The target is the chi subunit of DNA polymerase III from Gammaproteobacteria, part of the machinery that copies the bacterial chromosome.

Target sequence: MPTATFYLLSPPNPADDTERPGLTPEQQARENKDSDTQTRDTQIIVATAIELAFYYYQQGQRIYLAAHDQAQAHQLDDLLWQRDPDVFLPHNLVGEGPRGGAPVEIGWPGVRHTGHRSVLINLATEPSNFAPSFAQVVDFVPCDETLKQHARHRYKAYRLAGLQLHTLAIDQSPKP

Starting design, a helical minibinder of 73 residues: MSEEKRERVEKYLEYRNIIVNLETALMRLKRLEKEGDEEAKELREKVEEIIDKLRSLFSEEEMEEYLKEYRKE

Co-folded model of the target and the binder:
């Protein structure tokens, strides 16, 4: 039975807030909070997605890492290529890989992964129409309210597509 | 981008793909080594040397810049 697991990000620590001169405290907090929250969410999600990809790779699974856009896919390719040898994760961007594709293939909306893959790790805003073809779908619920609404939309889409849904705290994600 | 730069990038991508395949095989050798296979340990060390050599054939900083241009068209 295909599954979709949503990892819930923890709220930010109050001490992480940053203030800027020239605005009222309320104005500055609102502006910093929205921008900082989306950036924090993305950094946590990207780091967790990479660790999960490595975890599933060590189990012998083949992964599709679906980036938010092509720019993020390129950034992920660069990040993974620069990982230390002990934790190197063999990967390629869609269109650039060896025959049959690497254990981790990185794509973005509008491209198709190569061959059969058992794990989808989603960083994209919209639900993929091919998500039901994966045995496992990994997704995230960010803290930012706009990004969280997108996650709720994906959750509904996966349920309608027949995936069995699970929700876990992000600190419960498997570690290598 | 010039034809020379394109050929250099395409060769780099071929070597990246060789490294990807060797790293994937390396995981299997590491598993056998963990299980006590002494021949797998020797083979793993040799494969790591080959990977190191392959990585040294290119300046990653130079190729990163060429890749950005190559990937646009």
């Amino acid at each position: 039975m295909p599954t979709a697991t949503f990892y819930l990000l923890s709220p930010p620590n109050p001490a992480d807030d940053t203030e800027r001169p020239g605005l009222t405290p309320e104005q500055q907090a609102r502006e910093n909070k929205d921008s900082d929250t989306q950036t924090r969410d993305t950094q946590i999600i990207v780091a967790t997605a990479i660790e999960l990809a490595f975890y599933y790779y060590q189990q012998g699974q083949r992964i599709y890492l679906a980036a938010h856009d092509q720019a993020q896919a390129h950034q992920l390719d660069d990040l993974l290529w620069q990982r230390d040898p002990d934790v190197f994760l063999p990967h390629n961007l869609v269109g650039e890989g060896p025959r049959g594709g690497a254990p981790v293939e990185i794509g973005w909306p509008g491209v198709r992964h190569t061959g059969h893959r058992s794990v989808l790790i989603n960083l994209a805003t919209e639900p993929s129409n091919f998500a039901p073809s994966f045995a496992q779908v990994v997704d995230f619920v960010p803290c930012d309210e706009t990004l969280k609404q997108h996650a709720r939309h994906r959750y509904k889409a996966y349920r309608l597509a027949g995936l069995q849904l699970h929700t876990l705290a992000i600190d419960q994600s498997p570690k290598p | 981008m010039s034809e020379e730069k394109r050929e250099r990038v395409e060769k780099y991508l071929e070597y990246r793909n060789i490294i990807v395949n060797l790293e994937t095989a390396l995981m299997r050798l590491k598993r056998l080594e963990k299980e006590g296979d002494e021949e797998a340990k020797e083979l793993r060390e040799k494969v790591e040397e080959i990977i190191d050599k392959l990585r040294s054939l290119f300046s990653e900083e130079e190729m990163e810049e060429y890749l950005k241009e190559y990937r646009k068209e």

The site on the target combines aromatic residues (Tyr57, Trp81, Phe88), loop prolines (Pro90, Pro98, Pro103) and acidic side chains (Asp77, Asp78, Glu96). The binder meets it with helices 1 and 3. Each step edits the template, meaning the best design so far. All structures and outcomes here are predictions from a structural model, unverified by experiment.

## Step 1: Met27Val

Met27Val, in helix 1, sharply reduces predicted binding. Both side chains touch the target's Tyr57, so no lost partner explains the drop. The short, branched valine may cover the ring less well. Met27 stays.

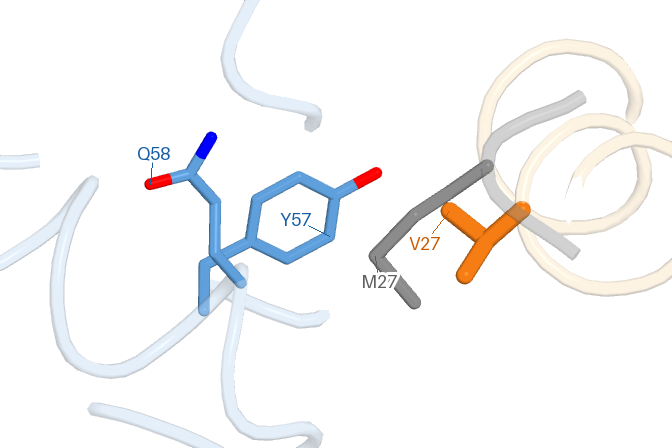
Met27Val beside target Tyr57 and Gln58, with the old side chain gray, the new one orange and target residues blue. These views use one predicted model apiece and draw its polar contacts as dashes; the text goes by what most predictions agree on, which may be fewer bonds.

## Step 2: Asn21Leu and Thr24Val

With Asn21Leu and Thr24Val in helix 1, the design outperforms the template in silico. Leu21 rests against the target's Pro98, as asparagine does, while Val24 keeps target Pro103 and adds Pro90. The binder's Leu13 also reaches target Glu96, and its Val20 leaves Pro98. Nonpolar side chains plausibly suit these proline rings, though neither edit can be credited alone. Both are carried forward.

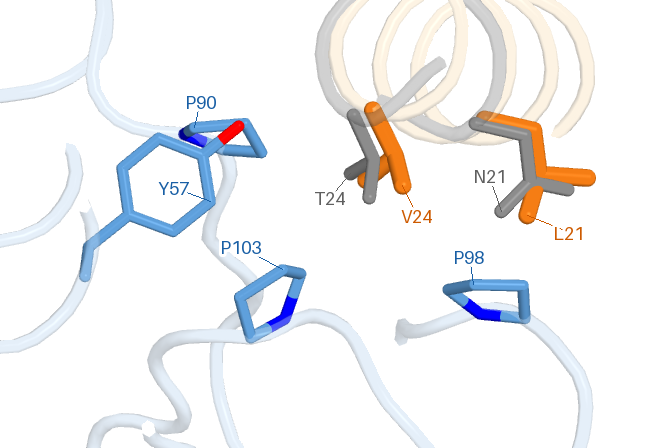
Asn21Leu and Thr24Val with target Tyr57, Pro90, Pro98 and Pro103.

## Step 3: Arg16Phe and Glu60Leu

Arg16Phe in helix 1 and Glu60Leu in helix 3 are together predicted to be very damaging. In the template, Arg16 forms a salt bridge with the target's Asp77 and lies against its Trp81, to which the binder's Glu60 hydrogen bonds. The replacements cannot supply those polar interactions, a likely cost, but the variant cannot be placed reliably on the target, so its contacts are unknown. Neither edit is kept.

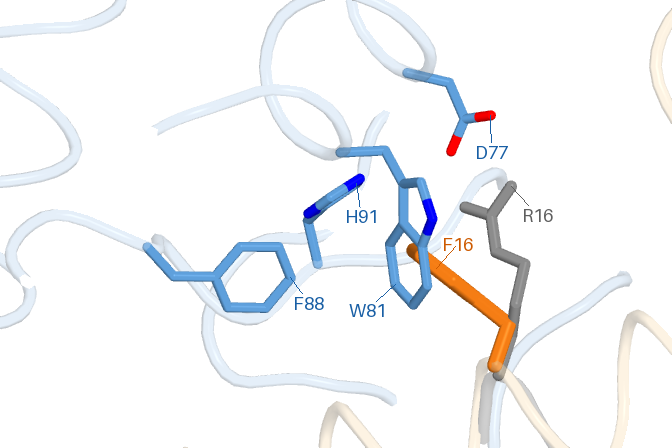
Arg16Phe overlaid on the template's pose, with target Asp77, Trp81, Phe88 and His91.

## Step 4: Asn17Ile and Leu21Trp

Asn17Ile and Leu21Trp, both in helix 1, give a poorer predicted binder. Ile17 stays against the target's Gly97 and Pro98 but lacks asparagine's hydrogen bond to the Glu96 backbone. Trp21, for all its size, finds no partner beyond Pro98. Either the lost bond or the added bulk could be responsible, and the template stands.

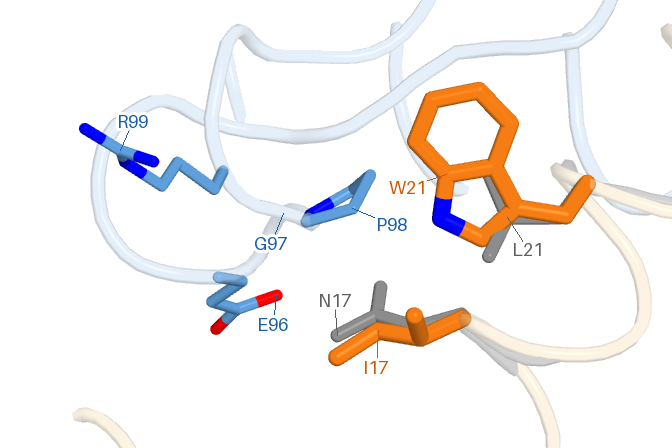
Asn17Ile and Leu21Trp along target Glu96, Gly97, Pro98 and Arg99.

## Step 5: Tyr12Phe and Glu23His

Predicted binding is essentially unchanged by Tyr12Phe and Glu23His in helix 1. Without its hydroxyl, residue 12 loses a hydrogen bond to the target's Trp81, while His23 keeps target Phe88 but not Pro90. The binder's Arg55 and Val20 pick up Trp81 and Pro90 respectively, which may compensate. The edits are set aside.

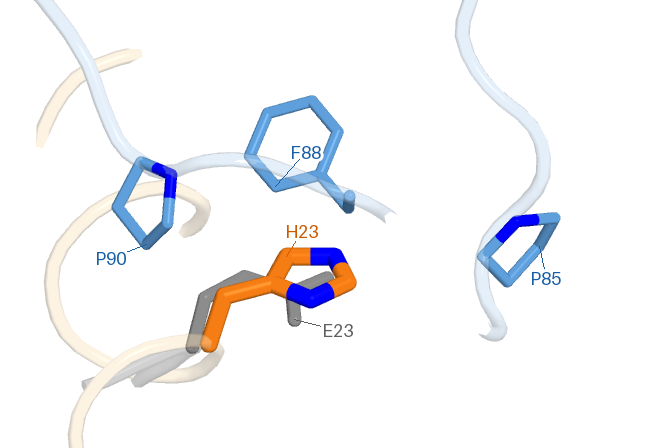
Glu23His near target Pro85, Phe88 and Pro90.

## Step 6: Glu64Arg

Glu64Arg, in helix 3, improves predicted binding. Glutamate holds a negative charge close to the target's Asp78, whereas arginine lies against that aspartate and forms a salt bridge. Exchanging repulsion for attraction is the likely benefit. Arg64 joins the template.

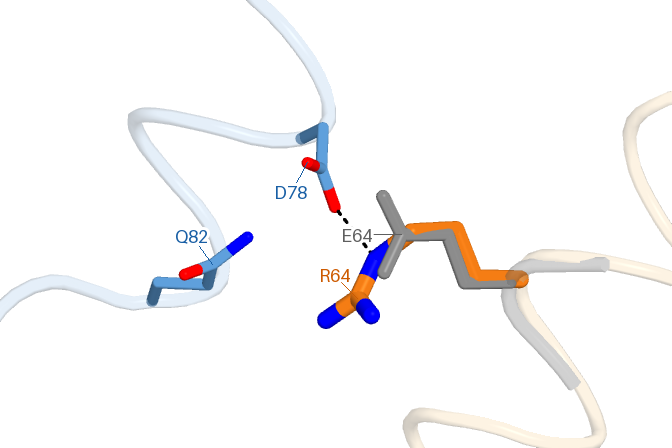
Glu64Arg with target Asp78 and Gln82.

## Step 7: Glu7Lys, Glu23Thr, Met27His and Lys30Arg

The helix 1 edits Glu7Lys, Glu23Thr, Met27His and Lys30Arg are predicted to be advantageous as a group. His27 preserves methionine's contact with the target's Tyr57 and adds a hydrogen bond to it. Thr23 takes over glutamate's place against target Phe88 and Pro90, and the binder's Val20 now meets Pro90 too. Arg30 only grazes target Pro85 and Asp86, and residue 7 has no lasting contact in either form.

The new bond may help, as may the removal of negative charges from a binder facing an acidic site, but the contributions cannot be separated. All four edits are carried forward.

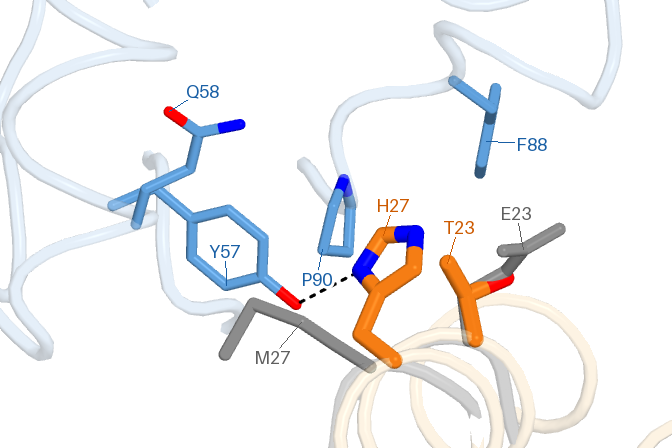
Glu23Thr and Met27His with target Tyr57, Gln58, Phe88 and Pro90.

## Step 8: Arg64Glu

The reversal Arg64Glu is predicted to be tolerated. Negative charge returns beside the target's Asp78, but in this template Arg64 touches that residue without a salt bridge, so there may be less to lose. The binder's Val20 also gains target Trp81 and Phe88. The advantage seen in step 6 thus seems to depend on context. Arg64 is retained.

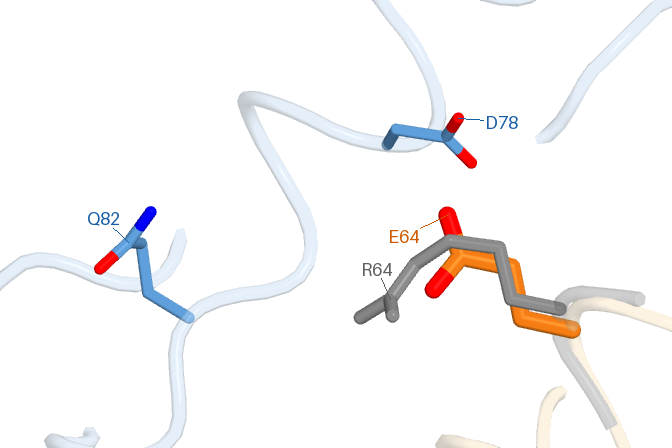
Arg64Glu with target Asp78 and Gln82.

## Step 9: Val20Ile

Val20Ile, in helix 1, leaves predicted binding about level. The larger side chain keeps the target's Ala102 and trades Pro90 for Trp81 and Pro98. There appears to be room for an extra carbon, with no net reward. Val20 stays.

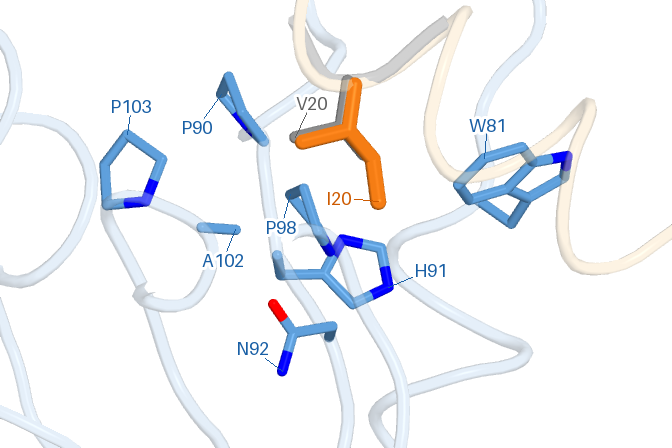
Val20Ile among target residues including Trp81, Pro90, Pro98 and Ala102.

## Step 10: Val24Thr

With Val24Thr, the design matches the template in silico. Threonine has nearly the shape of valine and touches the same target residues, Pro90 and Pro103. This hints that Leu21 matters more to the gain in step 2, although the surrounding sequence now differs. The template keeps Val24.

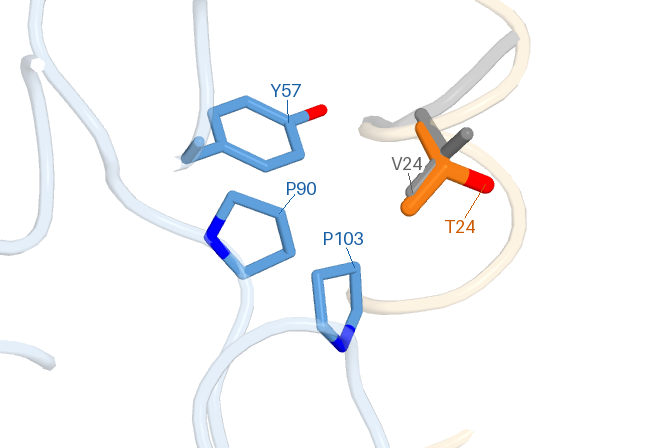
Val24Thr with target Tyr57, Pro90 and Pro103.

## Step 11: Asn17Asp

Asn17Asp makes little difference to predicted binding. Aspartate remains against the target's Gly97 and Pro98 but gives up the hydrogen bond to the Glu96 backbone. That bond looks dispensable here, perhaps because the binder's Val20 and Arg55 gain contact with target Trp81, so its loss may not fully explain step 4. Asn17 remains.

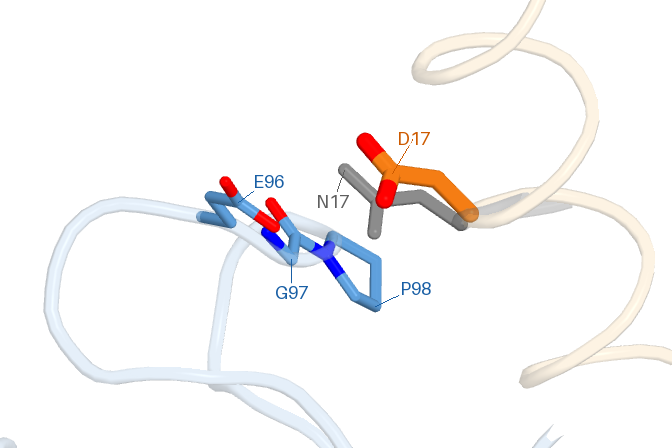
Asn17Asp beside target Glu96, Gly97 and Pro98.

## Step 12: Arg71Lys

Arg71Lys, in helix 3, yields a far poorer predicted binder. Arginine bridges the target's Asp77 and Glu96 while leaning on His74 and Leu93, and lysine retains only the salt bridge to Glu96. Since the charge is the same, the broad, flat guanidinium group is probably what lets arginine engage these partners together. The edit is dropped.

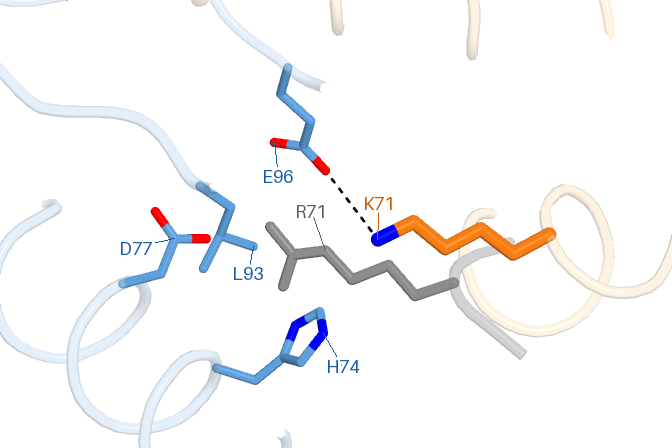
Arg71Lys with target His74, Asp77, Leu93 and Glu96.

## Step 13: Val24Ile and Arg31Ile

Val24Ile and Arg31Ile, in helix 1, are predicted to be neutral together. Ile24 sits on the target's Pro90 and Pro103 just as valine does, and Ile31 gives up only a glancing contact with target Gln58. Little changes at the interface, and neither edit is adopted.

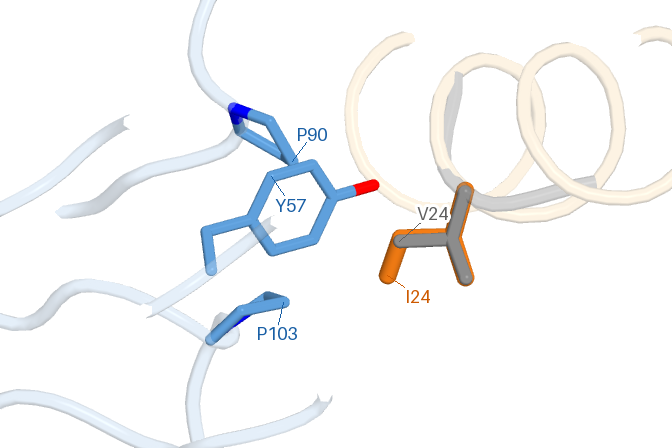
Val24Ile with target Tyr57, Pro90 and Pro103.

## Step 14: Arg16Ser and Glu60Leu

The design carrying Arg16Ser and Glu60Leu underperforms badly in silico. Both new residues still touch the target's Trp81, but the salt bridge to Asp77 and the hydrogen bond to Trp81 disappear. The binder's Arg71 also slips off target Leu93. Lost polar interactions are a plausible cause, but because step 3 shares Glu60Leu, the cost cannot be assigned to either position. Both edits are discarded.

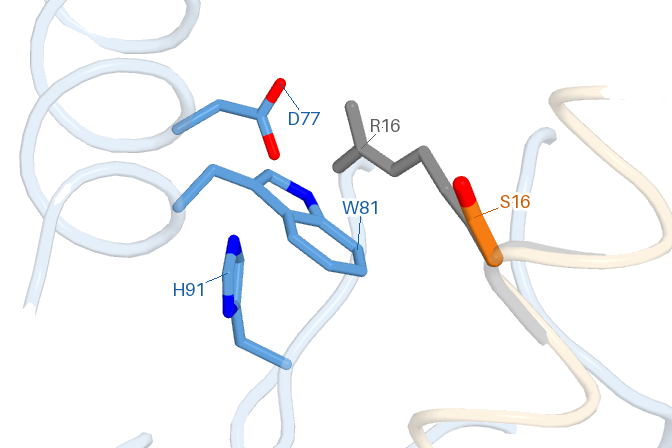
Arg16Ser with target Asp77, Trp81 and His91.

## Step 15: Asn17Phe and His27Leu

Predicted binding is greatly reduced by Asn17Phe and His27Leu. Phe17 loses the backbone hydrogen bond to the target's Glu96 and shifts from Gly97 toward Gly101 and Ala102. It keeps Pro98, which the binder's Leu21 no longer reaches. Leu27 touches target Tyr57 but cannot hydrogen bond to it. Crowding at the loop and a poorer match to the tyrosine may both contribute. Neither edit is kept.

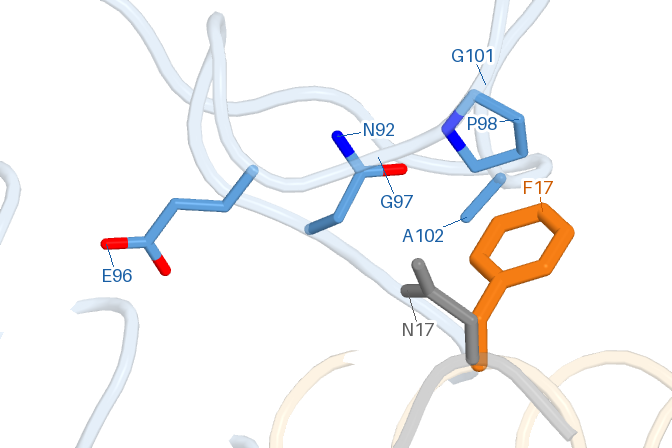
Asn17Phe near target Glu96, Gly97, Pro98, Gly101 and Ala102.

## The resulting design

The best design is the template from step 7, a far better predicted binder than the start, with a confidently modelled interface. It carries Glu7Lys, Asn21Leu, Glu23Thr, Thr24Val, Met27His, Lys30Arg and Glu64Arg.

Final sequence: MSEEKRKRVEKYLEYRNIIVLLTVALHRLRRLEKEGDEEAKELREKVEEIIDKLRSLFSEEEMREYLKEYRKE

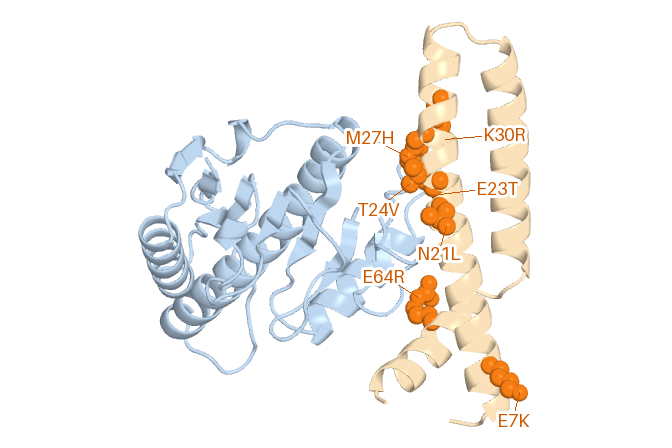
The final complex, with the target pale blue, the binder pale orange and side chains that differ from the start as orange spheres.

## What this target wants

The predictions favor arginines facing the target's acidic residues. The clearest case is binder position 71, which spans Asp77 and Glu96. The binder's Arg16 and Glu60 are best preserved together around target Asp77 and Trp81, while arginine at 64, opposite Asp78, helps in one background and matters little in another.

Over the target's prolines, the predictions favor modest, mostly nonpolar binder side chains: valine or isoleucine at 20, leucine at 21, and valine, threonine or isoleucine at 24. Binder position 17 suits a small polar residue, asparagine or aspartate. Histidine at 27, bonded to target Tyr57, and threonine at 23 are favored as part of a combined change.

The binder edits to avoid are lysine at 71, valine at 27, and joint removal of the charged groups at 16 and 60. Larger hydrophobic residues at 17, tryptophan at 21 and leucine at 27 are also suspect, though their predicted cost is seen only in paired edits.